# Reading a nanobody's interface with a Knr4/Smi1-like protein

The surface this nanobody covers combines a helix rich in aromatic and polar side chains, a neighbouring strand, and loops carrying several acidic residues. It belongs to the target, a Knr4/Smi1-like domain-containing protein.

Target sequence: MNYSQVEQFIKENVEDDDFTGRISIEKINEIQESLNVKLPESYKWFLKNYGAGGIYGVDILGHGKVSPRVVTVTENYRNHYGLIDGIVVIEYVDEFSYCLDTNKMEGGECPVILWENQEDYGRTVADNFLYFFMEELEESKENWEEDEDWEDEE

Starting nanobody: EVQLQASGGGFVQPGGSLRLSCAASGSNFDAYNIGWFRQAPGKEREFVSAIRADIKGRSYYADSVKGRFTISRDNSKNTVYLQMNSLRAEDTATYYCAPYFPGPSTVPADYWGQGTQVTVSS

A model of the two together, with the target as the first chain:
Amino acid sequence: MNYSQVEQFIKENVEDDDFTGRISIEKINEIQESLNVKLPESYKWFLKNYGAGGIYGVDILGHGKVSPRVVTVTENYRNHYGLIDGIVVIEYVDEFSYCLDTNKMEGGECPVILWENQEDYGRTVADNFLYFFMEELEESKENWEEDEDWEDEE
Amino acid sequence: EVQLQASGGGFVQPGGSLRLSCAASGSNFDAYNIGWFRQAPGKEREFVSAIRADIKGRSYYADSVKGRFTISRDNSKNTVYLQMNSLRAEDTATYYCAPYFPGPSTVPADYWGQGTQVTVSS
């Protein structure tokens, strides 16, 4: 999986207001400073090109139109739910969250883990953000089409 | 961190309307999902409605209030509103607003403020 494949998927499926839009290197550096982490290259690519958001109900945290949601949510998790340093919350789904584990950075990338508000940080769901993001988009597209079929019935 | 205060409650006859406000102070209001919750005497607090911080501003409603209540937000005023129409006696409760995060299922205790009383009675 490479960036061009993900970019093409987005181009073919995106609608207005799916993403908040590109952010500057300065804003990415501010996110890293606020969270005291080094972010993986693929997640920085996402911030640079898309900011925050997704397609088919996917909502990747990043930088909102005004403020850096990824910082606010991650700090909230640290302050209220016991999230350890180095973990960055990038999406929350029902009863769990997907996070970057920057404590395991190698070669400019780190794993994406599933975290359920407990002391288990070993539930890896993807080796890096790019594969995670594409898998999320594809899976959510399938679910979105199923939900529309339901909405067409009484 | 954000601090939230609910207001706008009152006494109203069945079939009437009220608009509640959830005013925020502190920082980064636009990054918070905001939920409305209510508690009648002797009952547990229950979910009423929420509005997400995502760019589409998706809104959610408990089945008991769908079609009667509308949630909205105005980030320029750091405020979330709950428009309550066609009010019924069972809507009588103290209404609270709080940050809403779907992943962790609990709202931290220190986010619960005083709430605002809504009483629907003839």

All structures and binding outcomes here come from computer prediction rather than measurement. Numbering runs sequentially along each chain and follows no antibody scheme. Every change is made in the binder, mostly in its binding loops, CDR1, CDR2 and CDR3. Each step is built on and compared with the reference, the best design up to that point.

## The aromatic helix

What does S105K/Y111L do to the starting design? In CDR3, Ser105 has no lasting contact, while Tyr111 hydrogen-bonds to target Asn76 and rests against His80.

The pair is predicted to boost binding and becomes the reference. Lys105 reaches target Glu95, and Leu111 stays against His80 without the hydrogen bond. Elsewhere, binder Ala53 meets target Arg69, and binder Arg58 forms a salt bridge with target Asp59. A positive charge plausibly suits the acidic loop, though neither change is isolated.

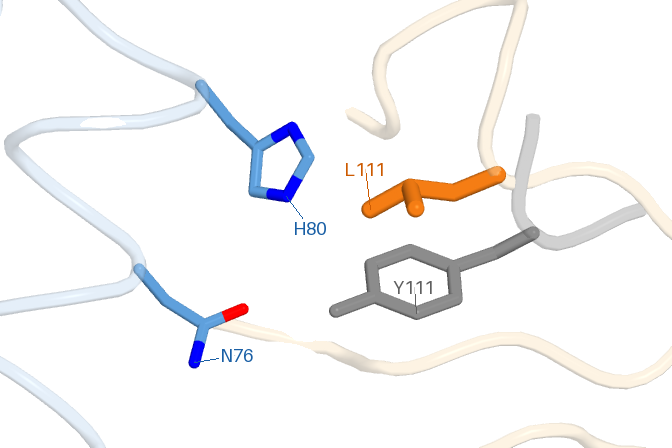
Y111L near target Asn76 and His80, with the old side chain gray, the new one orange and target residues blue. Only one of the repeated predictions is pictured each time, with dashes for its possible hydrogen bonds; some don't hold up in repeat predictions, and the text doesn't count them.

How does Y32F/F101W fare? Tyr32 in CDR1 lies on target Thr72 and hydrogen-bonds to Asn76; Phe101 in CDR3 sits among target Val73, Asn76, Tyr77 and Tyr81.

This step is predicted to diminish binding, and no reliable bound arrangement emerges. Losing the tyrosine hydroxyl or adding the larger ring could be responsible.

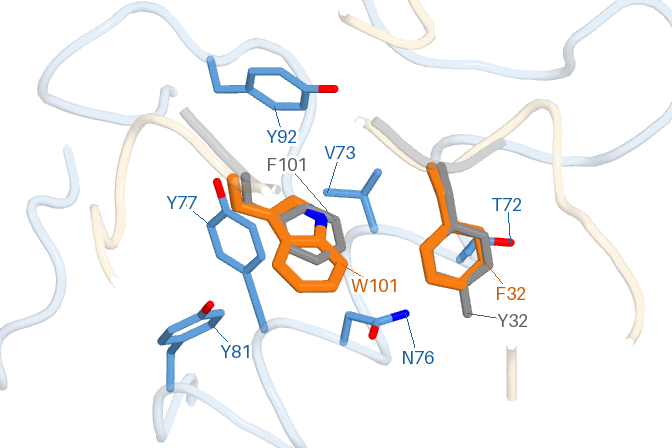
F101W and Y32F with target Thr72, Val73, Asn76, Tyr77, Tyr81 and Tyr92.

And Y32T/P104F? Tyr32 again starts against target Thr72 and Asn76, while CDR3's Pro104 nestles against target Tyr77 and Tyr81.

These changes are predicted to diminish binding sharply, leaving the binder's placement uncertain. Threonine may be too short to replace the ring, and removing proline may loosen the turn of CDR3.

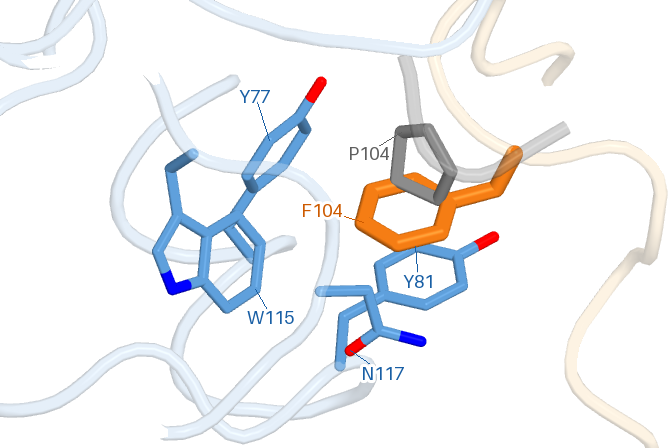
P104F with target Tyr77, Tyr81, Trp115 and Asn117.

## The loops beside CDR1 and CDR2

Asp54 in CDR2 touches target Asp59, bringing like charges together. What follows from D54R?

The reversal is predicted to diminish binding greatly, with no convincing docked structure. Opposite charges look attractive on paper, but binder Arg52 and Arg58 already pair with target Asp59, and target Arg69 is close. Another arginine may overload the area with bulk and positive charge.

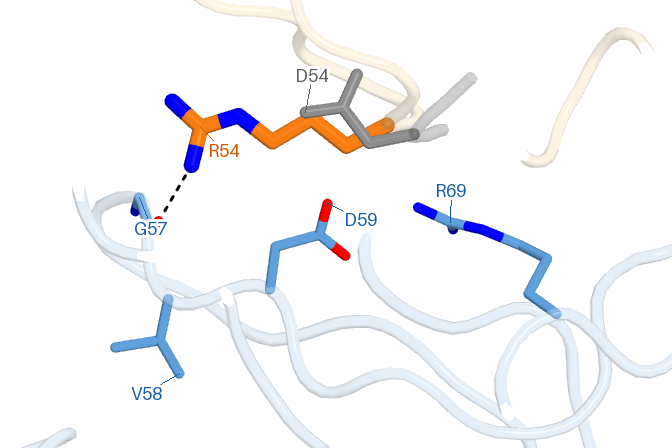
D54R with target Gly57, Val58, Asp59 and Arg69.

Asp30 in CDR1 touches target Val66 and hydrogen-bonds to the side chain and backbone of Ser67. What is the effect of D30V?

Valine is predicted to diminish binding severely, and the complex cannot be modelled with confidence. Its side chain cannot accept hydrogen bonds, so the link to target Ser67 probably matters more than a greasy neighbour for Val66.

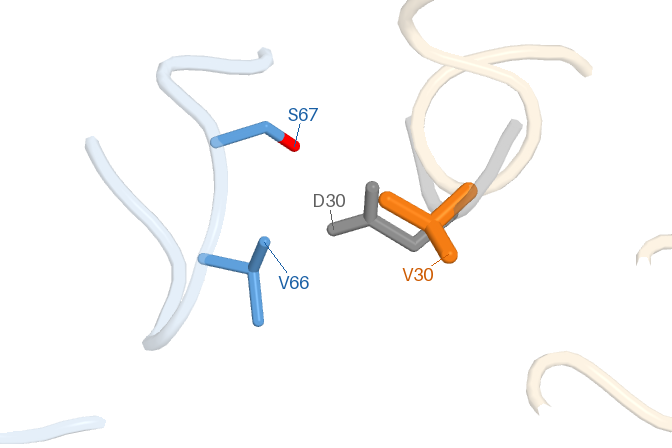
D30V with target Val66 and Ser67.

## The centre and flanks of the site

What happens with N33D/F101W? Asn33 in CDR1 only grazes target Arg69 and Tyr92, and Phe101 lies along the target helix from Val73 to Tyr81.

Together they are predicted to boost binding, and both are carried forward. Asp33 forms a salt bridge with target Arg69 and hydrogen-bonds to Tyr92. Trp101 trades contact with target Tyr81 for Tyr92, and binder Arg52 gains a hydrogen bond to that residue's backbone. The new charge pair is a likely contributor. Tryptophan evidently can fit, which casts suspicion on Y32F in the earlier pairing.

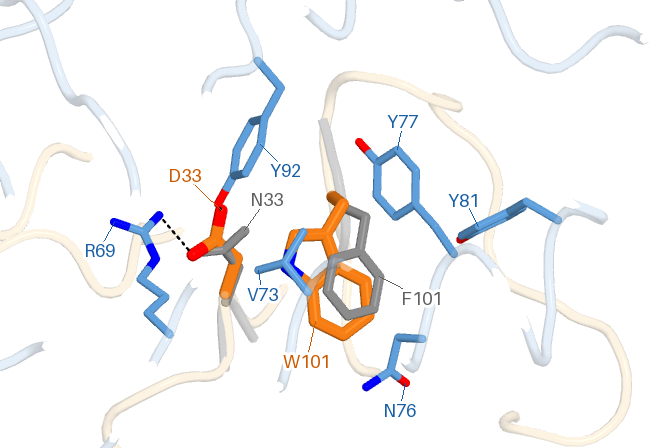
F101W and N33D with target Arg69, Val73, Asn76, Tyr77, Tyr81 and Tyr92.

Pro108 in CDR3 leans on target His80 and Tyr81, and Asp110 just brushes His80. How does P108L/D110K compare?

The combination is predicted to diminish binding markedly. Neither new residue holds a contact, and binder Asp30 and Arg58 lose interactions farther away. Removing proline may reshape CDR3, or lysine may be a poor partner for histidine.

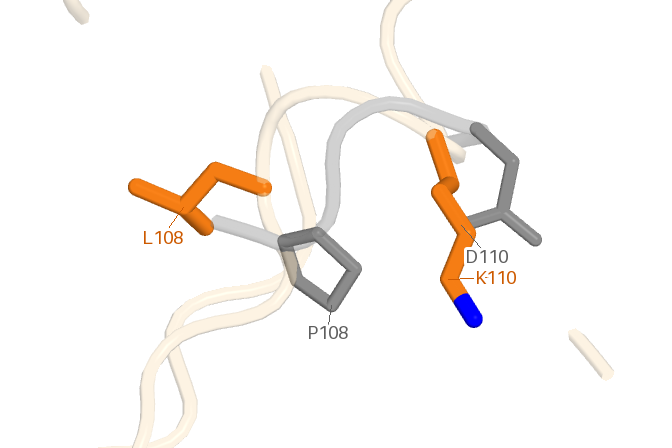
P108L and D110K, with the old binder laid onto the new pose and no target residue close enough to draw.

Asp33 pairs with target Arg69 and bonds to Tyr92. What does the reversion D33N do while Trp101 stays?

It is predicted to diminish binding. Asn33 keeps the hydrogen bond to target Tyr92, but the salt bridge goes, as do contacts from binder Ala53 and Lys105. Since the two side chains are similar in size, this points to the charge itself as useful.

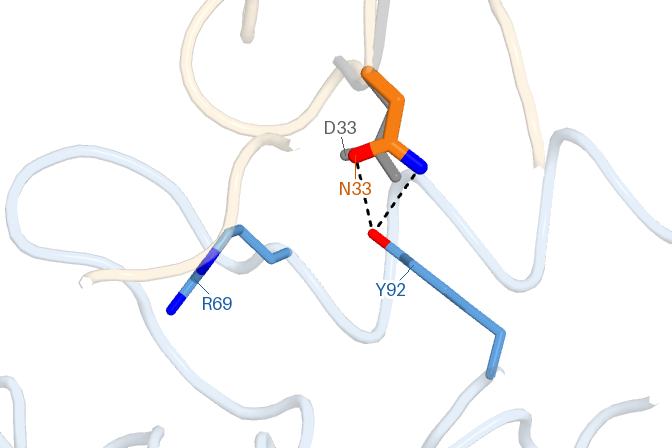
D33N with target Arg69 and Tyr92.

What about D33E, which lengthens the acid facing target Arg69 and Tyr92?

Glutamate is predicted to diminish binding, although it makes the same contacts. Binder Arg52 loses its bond to the backbone of target Tyr92, and binder Asp54 leaves target Asp59. The extra methylene may nudge CDR2 aside, suggesting that length matters along with charge.

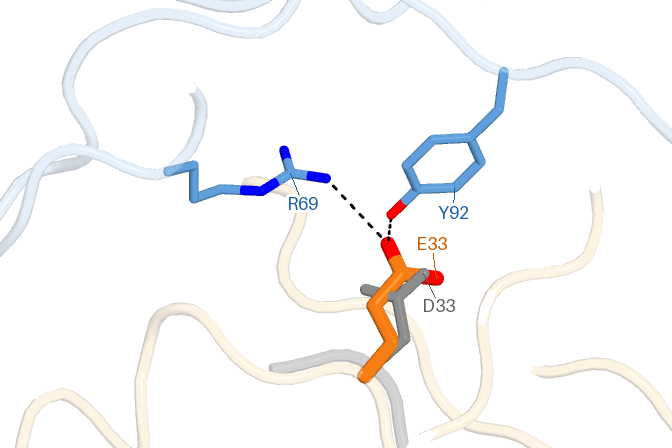
D33E with target Arg69 and Tyr92.

Thr106 in CDR3 hydrogen-bonds through its backbone to target Tyr81. Where does T106L leave the design?

Predicted binding is essentially unchanged, and the reference keeps threonine. Leu106 makes the same bond, as expected when the main chain supplies it. A salt bridge between binder Lys105 and target Glu95, present in the reference, disappears without evident net cost.

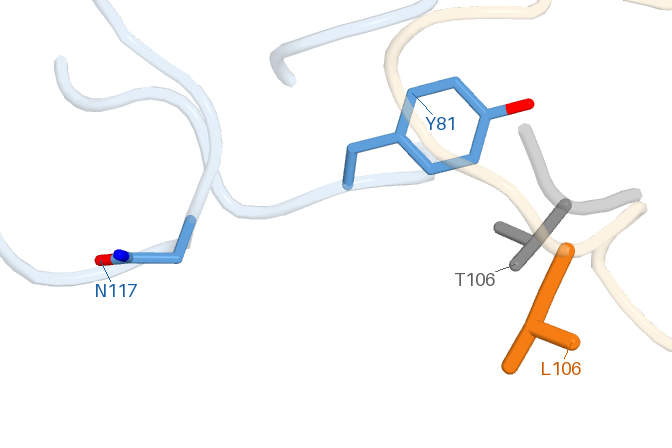
T106L with target Tyr81 and Asn117.

What comes of R58L/K105W? Arg58 in CDR2 bonds to the backbone of target Gly57 and pairs with Asp59, while Lys105 pairs with target Glu95.

These swaps are predicted to diminish binding. Leu58 finds no steady partner, Trp105 turns to target Tyr81 and Trp115, and binder Asp30, Arg52 and Pro104 shed contacts. The new aromatic packing apparently cannot offset removing positive charges from beside acidic loops.

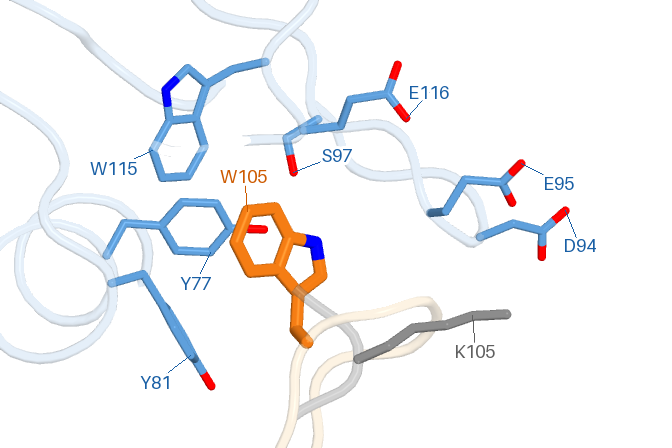
K105W with target Tyr77, Tyr81, Asp94, Glu95, Ser97, Trp115 and Glu116.

How does D30L/D33Q turn out, given that Asp30 engages target Val66 and Ser67, and Asp33 engages target Arg69 and Tyr92?

The step is predicted to diminish binding heavily, and it yields no trustworthy complex. Leucine cannot supply the bonds to target Ser67, and glutamine lacks the charge for Arg69, echoing the single changes at these positions.

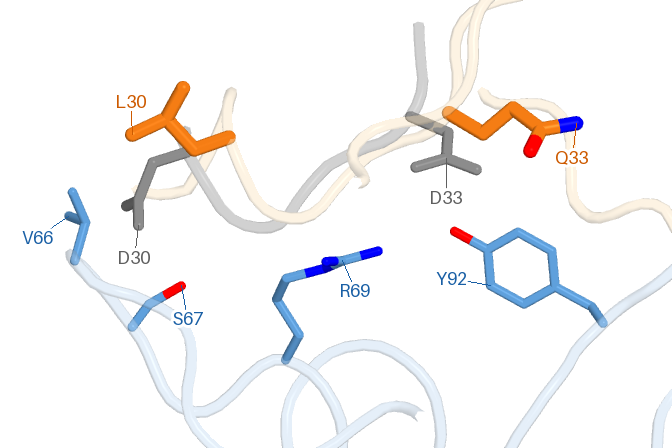
D30L and D33Q with target Val66, Ser67, Arg69 and Tyr92.

Asp110 makes only glancing contact with target His80. What does D110E bring?

This change is predicted to boost binding and joins the reference. Glu110 lies against target His80 and hydrogen-bonds to it. The added length that seemed to crowd position 33 appears to close a gap here.

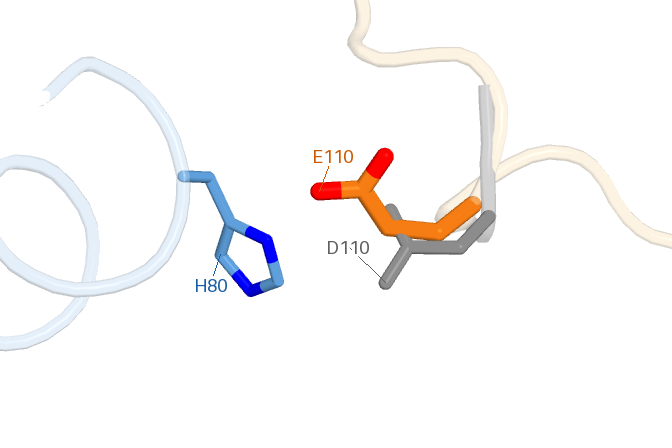
D110E with target His80.

## CDR1 and its neighbours

What is the result of D30Q/R58H? Asp30 holds target Val66 and Ser67, and Arg58 holds target Gly57 and Asp59.

The pair is predicted to diminish binding substantially. Gln30 retains only the touch on target Val66, His58 has no persistent contact, and binder Glu1 and Asn28 lose some packing. Both replacements are polar, but they seem to lack the geometry or charge of the originals.

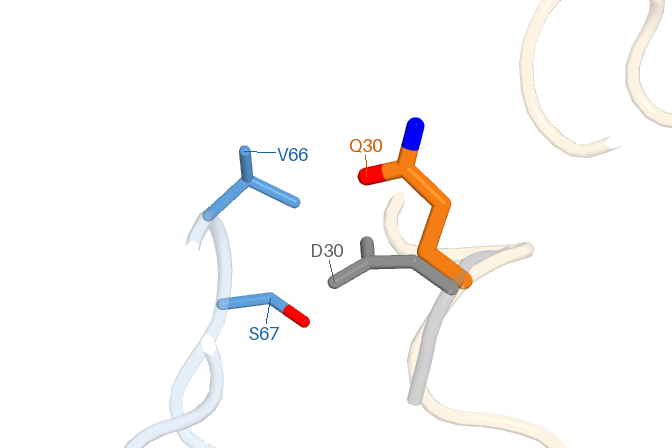
D30Q with target Val66 and Ser67.

How about D30Y/Y32F, with Asp30 at target Val66 and Ser67, and Tyr32 against target Thr72 and Asn76?

This combination is predicted to diminish binding by a wide margin. Tyr30 touches only target Val66 and Phe32 only Thr72, while binder Glu1, Asn28 and Ala31 also lose contacts. CDR1 probably sits less snugly without its polar links.

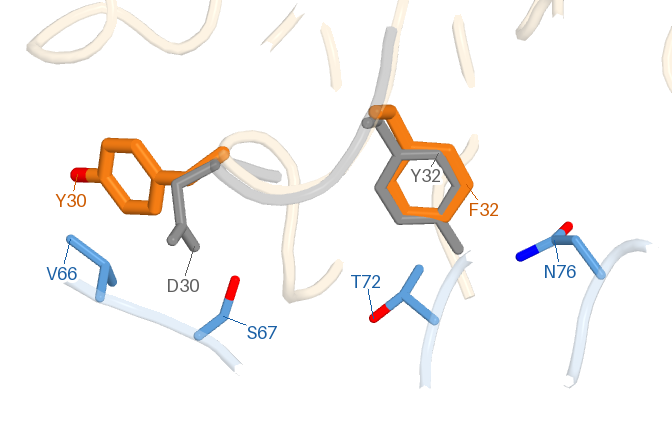
D30Y and Y32F with target Val66, Ser67, Thr72 and Asn76.

Tyr32 spans target Thr72 and Asn76, whereas binder Ser59 in CDR2 has no regular partner. What does Y32I/S59N do?

It is predicted to diminish binding strongly. Ile32 scarcely reaches target Thr72, Asn59 stays unengaged, and binder Asn28, Asp33 and Arg52 lose contacts. The missing ring is the likelier cause, although an effect of position 59 cannot be excluded.

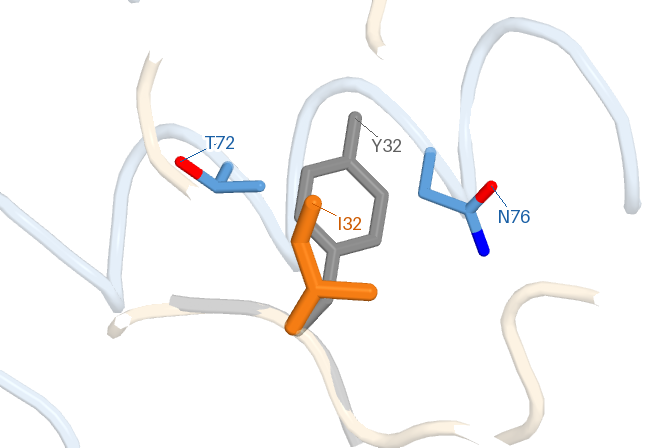
Y32I with target Thr72 and Asn76.

What follows from D30K/A31S? Asp30 bonds to target Ser67, and its CDR1 neighbour Ala31 tucks against target Arg69 and Thr72.

The changes are predicted to diminish binding steeply, with no dependable placement of the binder. Lysine cannot accept aspartate's hydrogen bonds and brings positive charge near target Arg69. Serine's share is unknown.

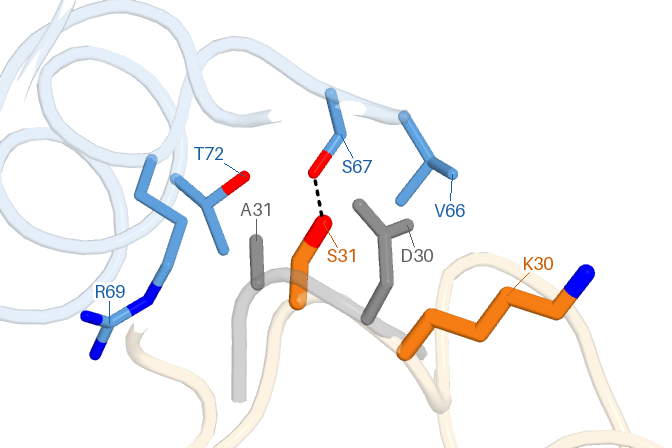
A31S and D30K with target Val66, Ser67, Arg69 and Thr72.

## The tips of CDR2 and CDR3

Ile55 in CDR2 rests on target Asp17, Phe19 and Thr20, and Pro102 in CDR3 on target Tyr92. How does I55L/P102M fare?

The pair is predicted to boost binding and becomes the reference. Leu55 keeps those neighbours and adds target Lys65. Met102 makes a main-chain hydrogen bond with target Glu95, while binder Gly103 switches its backbone bond from target Asp94 to Glu95 and binder Pro104 leaves target Asn117. Replacing proline frees a backbone NH, which may allow this new pairing, but either change could account for the gain.

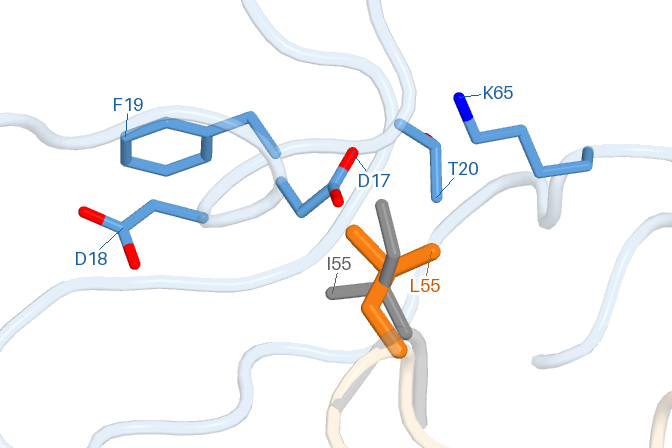
I55L with target Asp17, Asp18, Phe19, Thr20 and Lys65.

## What the predictions favor at this surface

The best design overall carries N33D/I55L/F101W/P102M/S105K/D110E/Y111L. It is predicted to bind far better than the start, with a confidently modelled interface.

Final nanobody: EVQLQASGGGFVQPGGSLRLSCAASGSNFDAYDIGWFRQAPGKEREFVSAIRADLKGRSYYADSVKGRFTISRDNSKNTVYLQMNSLRAEDTATYYCAPYWMGPKTVPAELWGQGTQVTVSS

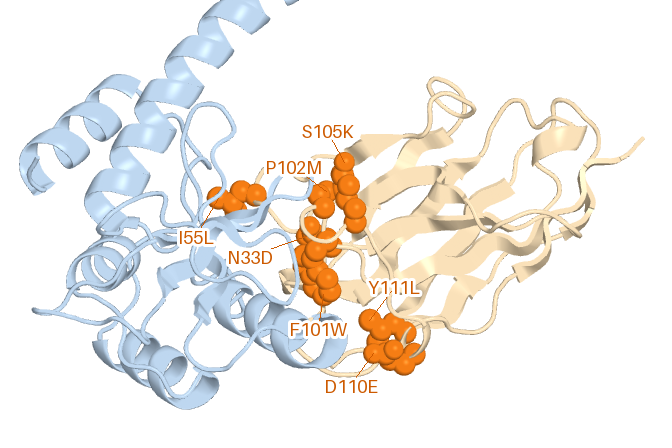
The final complex, with the target pale blue, the binder pale orange and side chains that differ from the start as orange spheres.

The predictions most clearly favor precisely sized acids on the binder: Asp30 for target Ser67, Asp33 for target Arg69 and Tyr92, and the longer Glu110 for target His80. Asp54 is also preferred over arginine, despite its acidic neighbour.

Evidence from paired changes supports Tyr32, Trp101, Pro104 and Pro108 along the target helix, and positive Arg58 and Lys105 beside target Asp59 and Glu95. It also favors leucine at 55, near target Phe19, with a residue at 102 whose backbone can bond to target Glu95. Position 106 works through its main chain and tolerates leucine.

The modelled outcomes argue against replacing Asp30 or Tyr32, neutralizing or lengthening Asp33, putting arginine at 54, and trading charged contacts for hydrophobic bulk.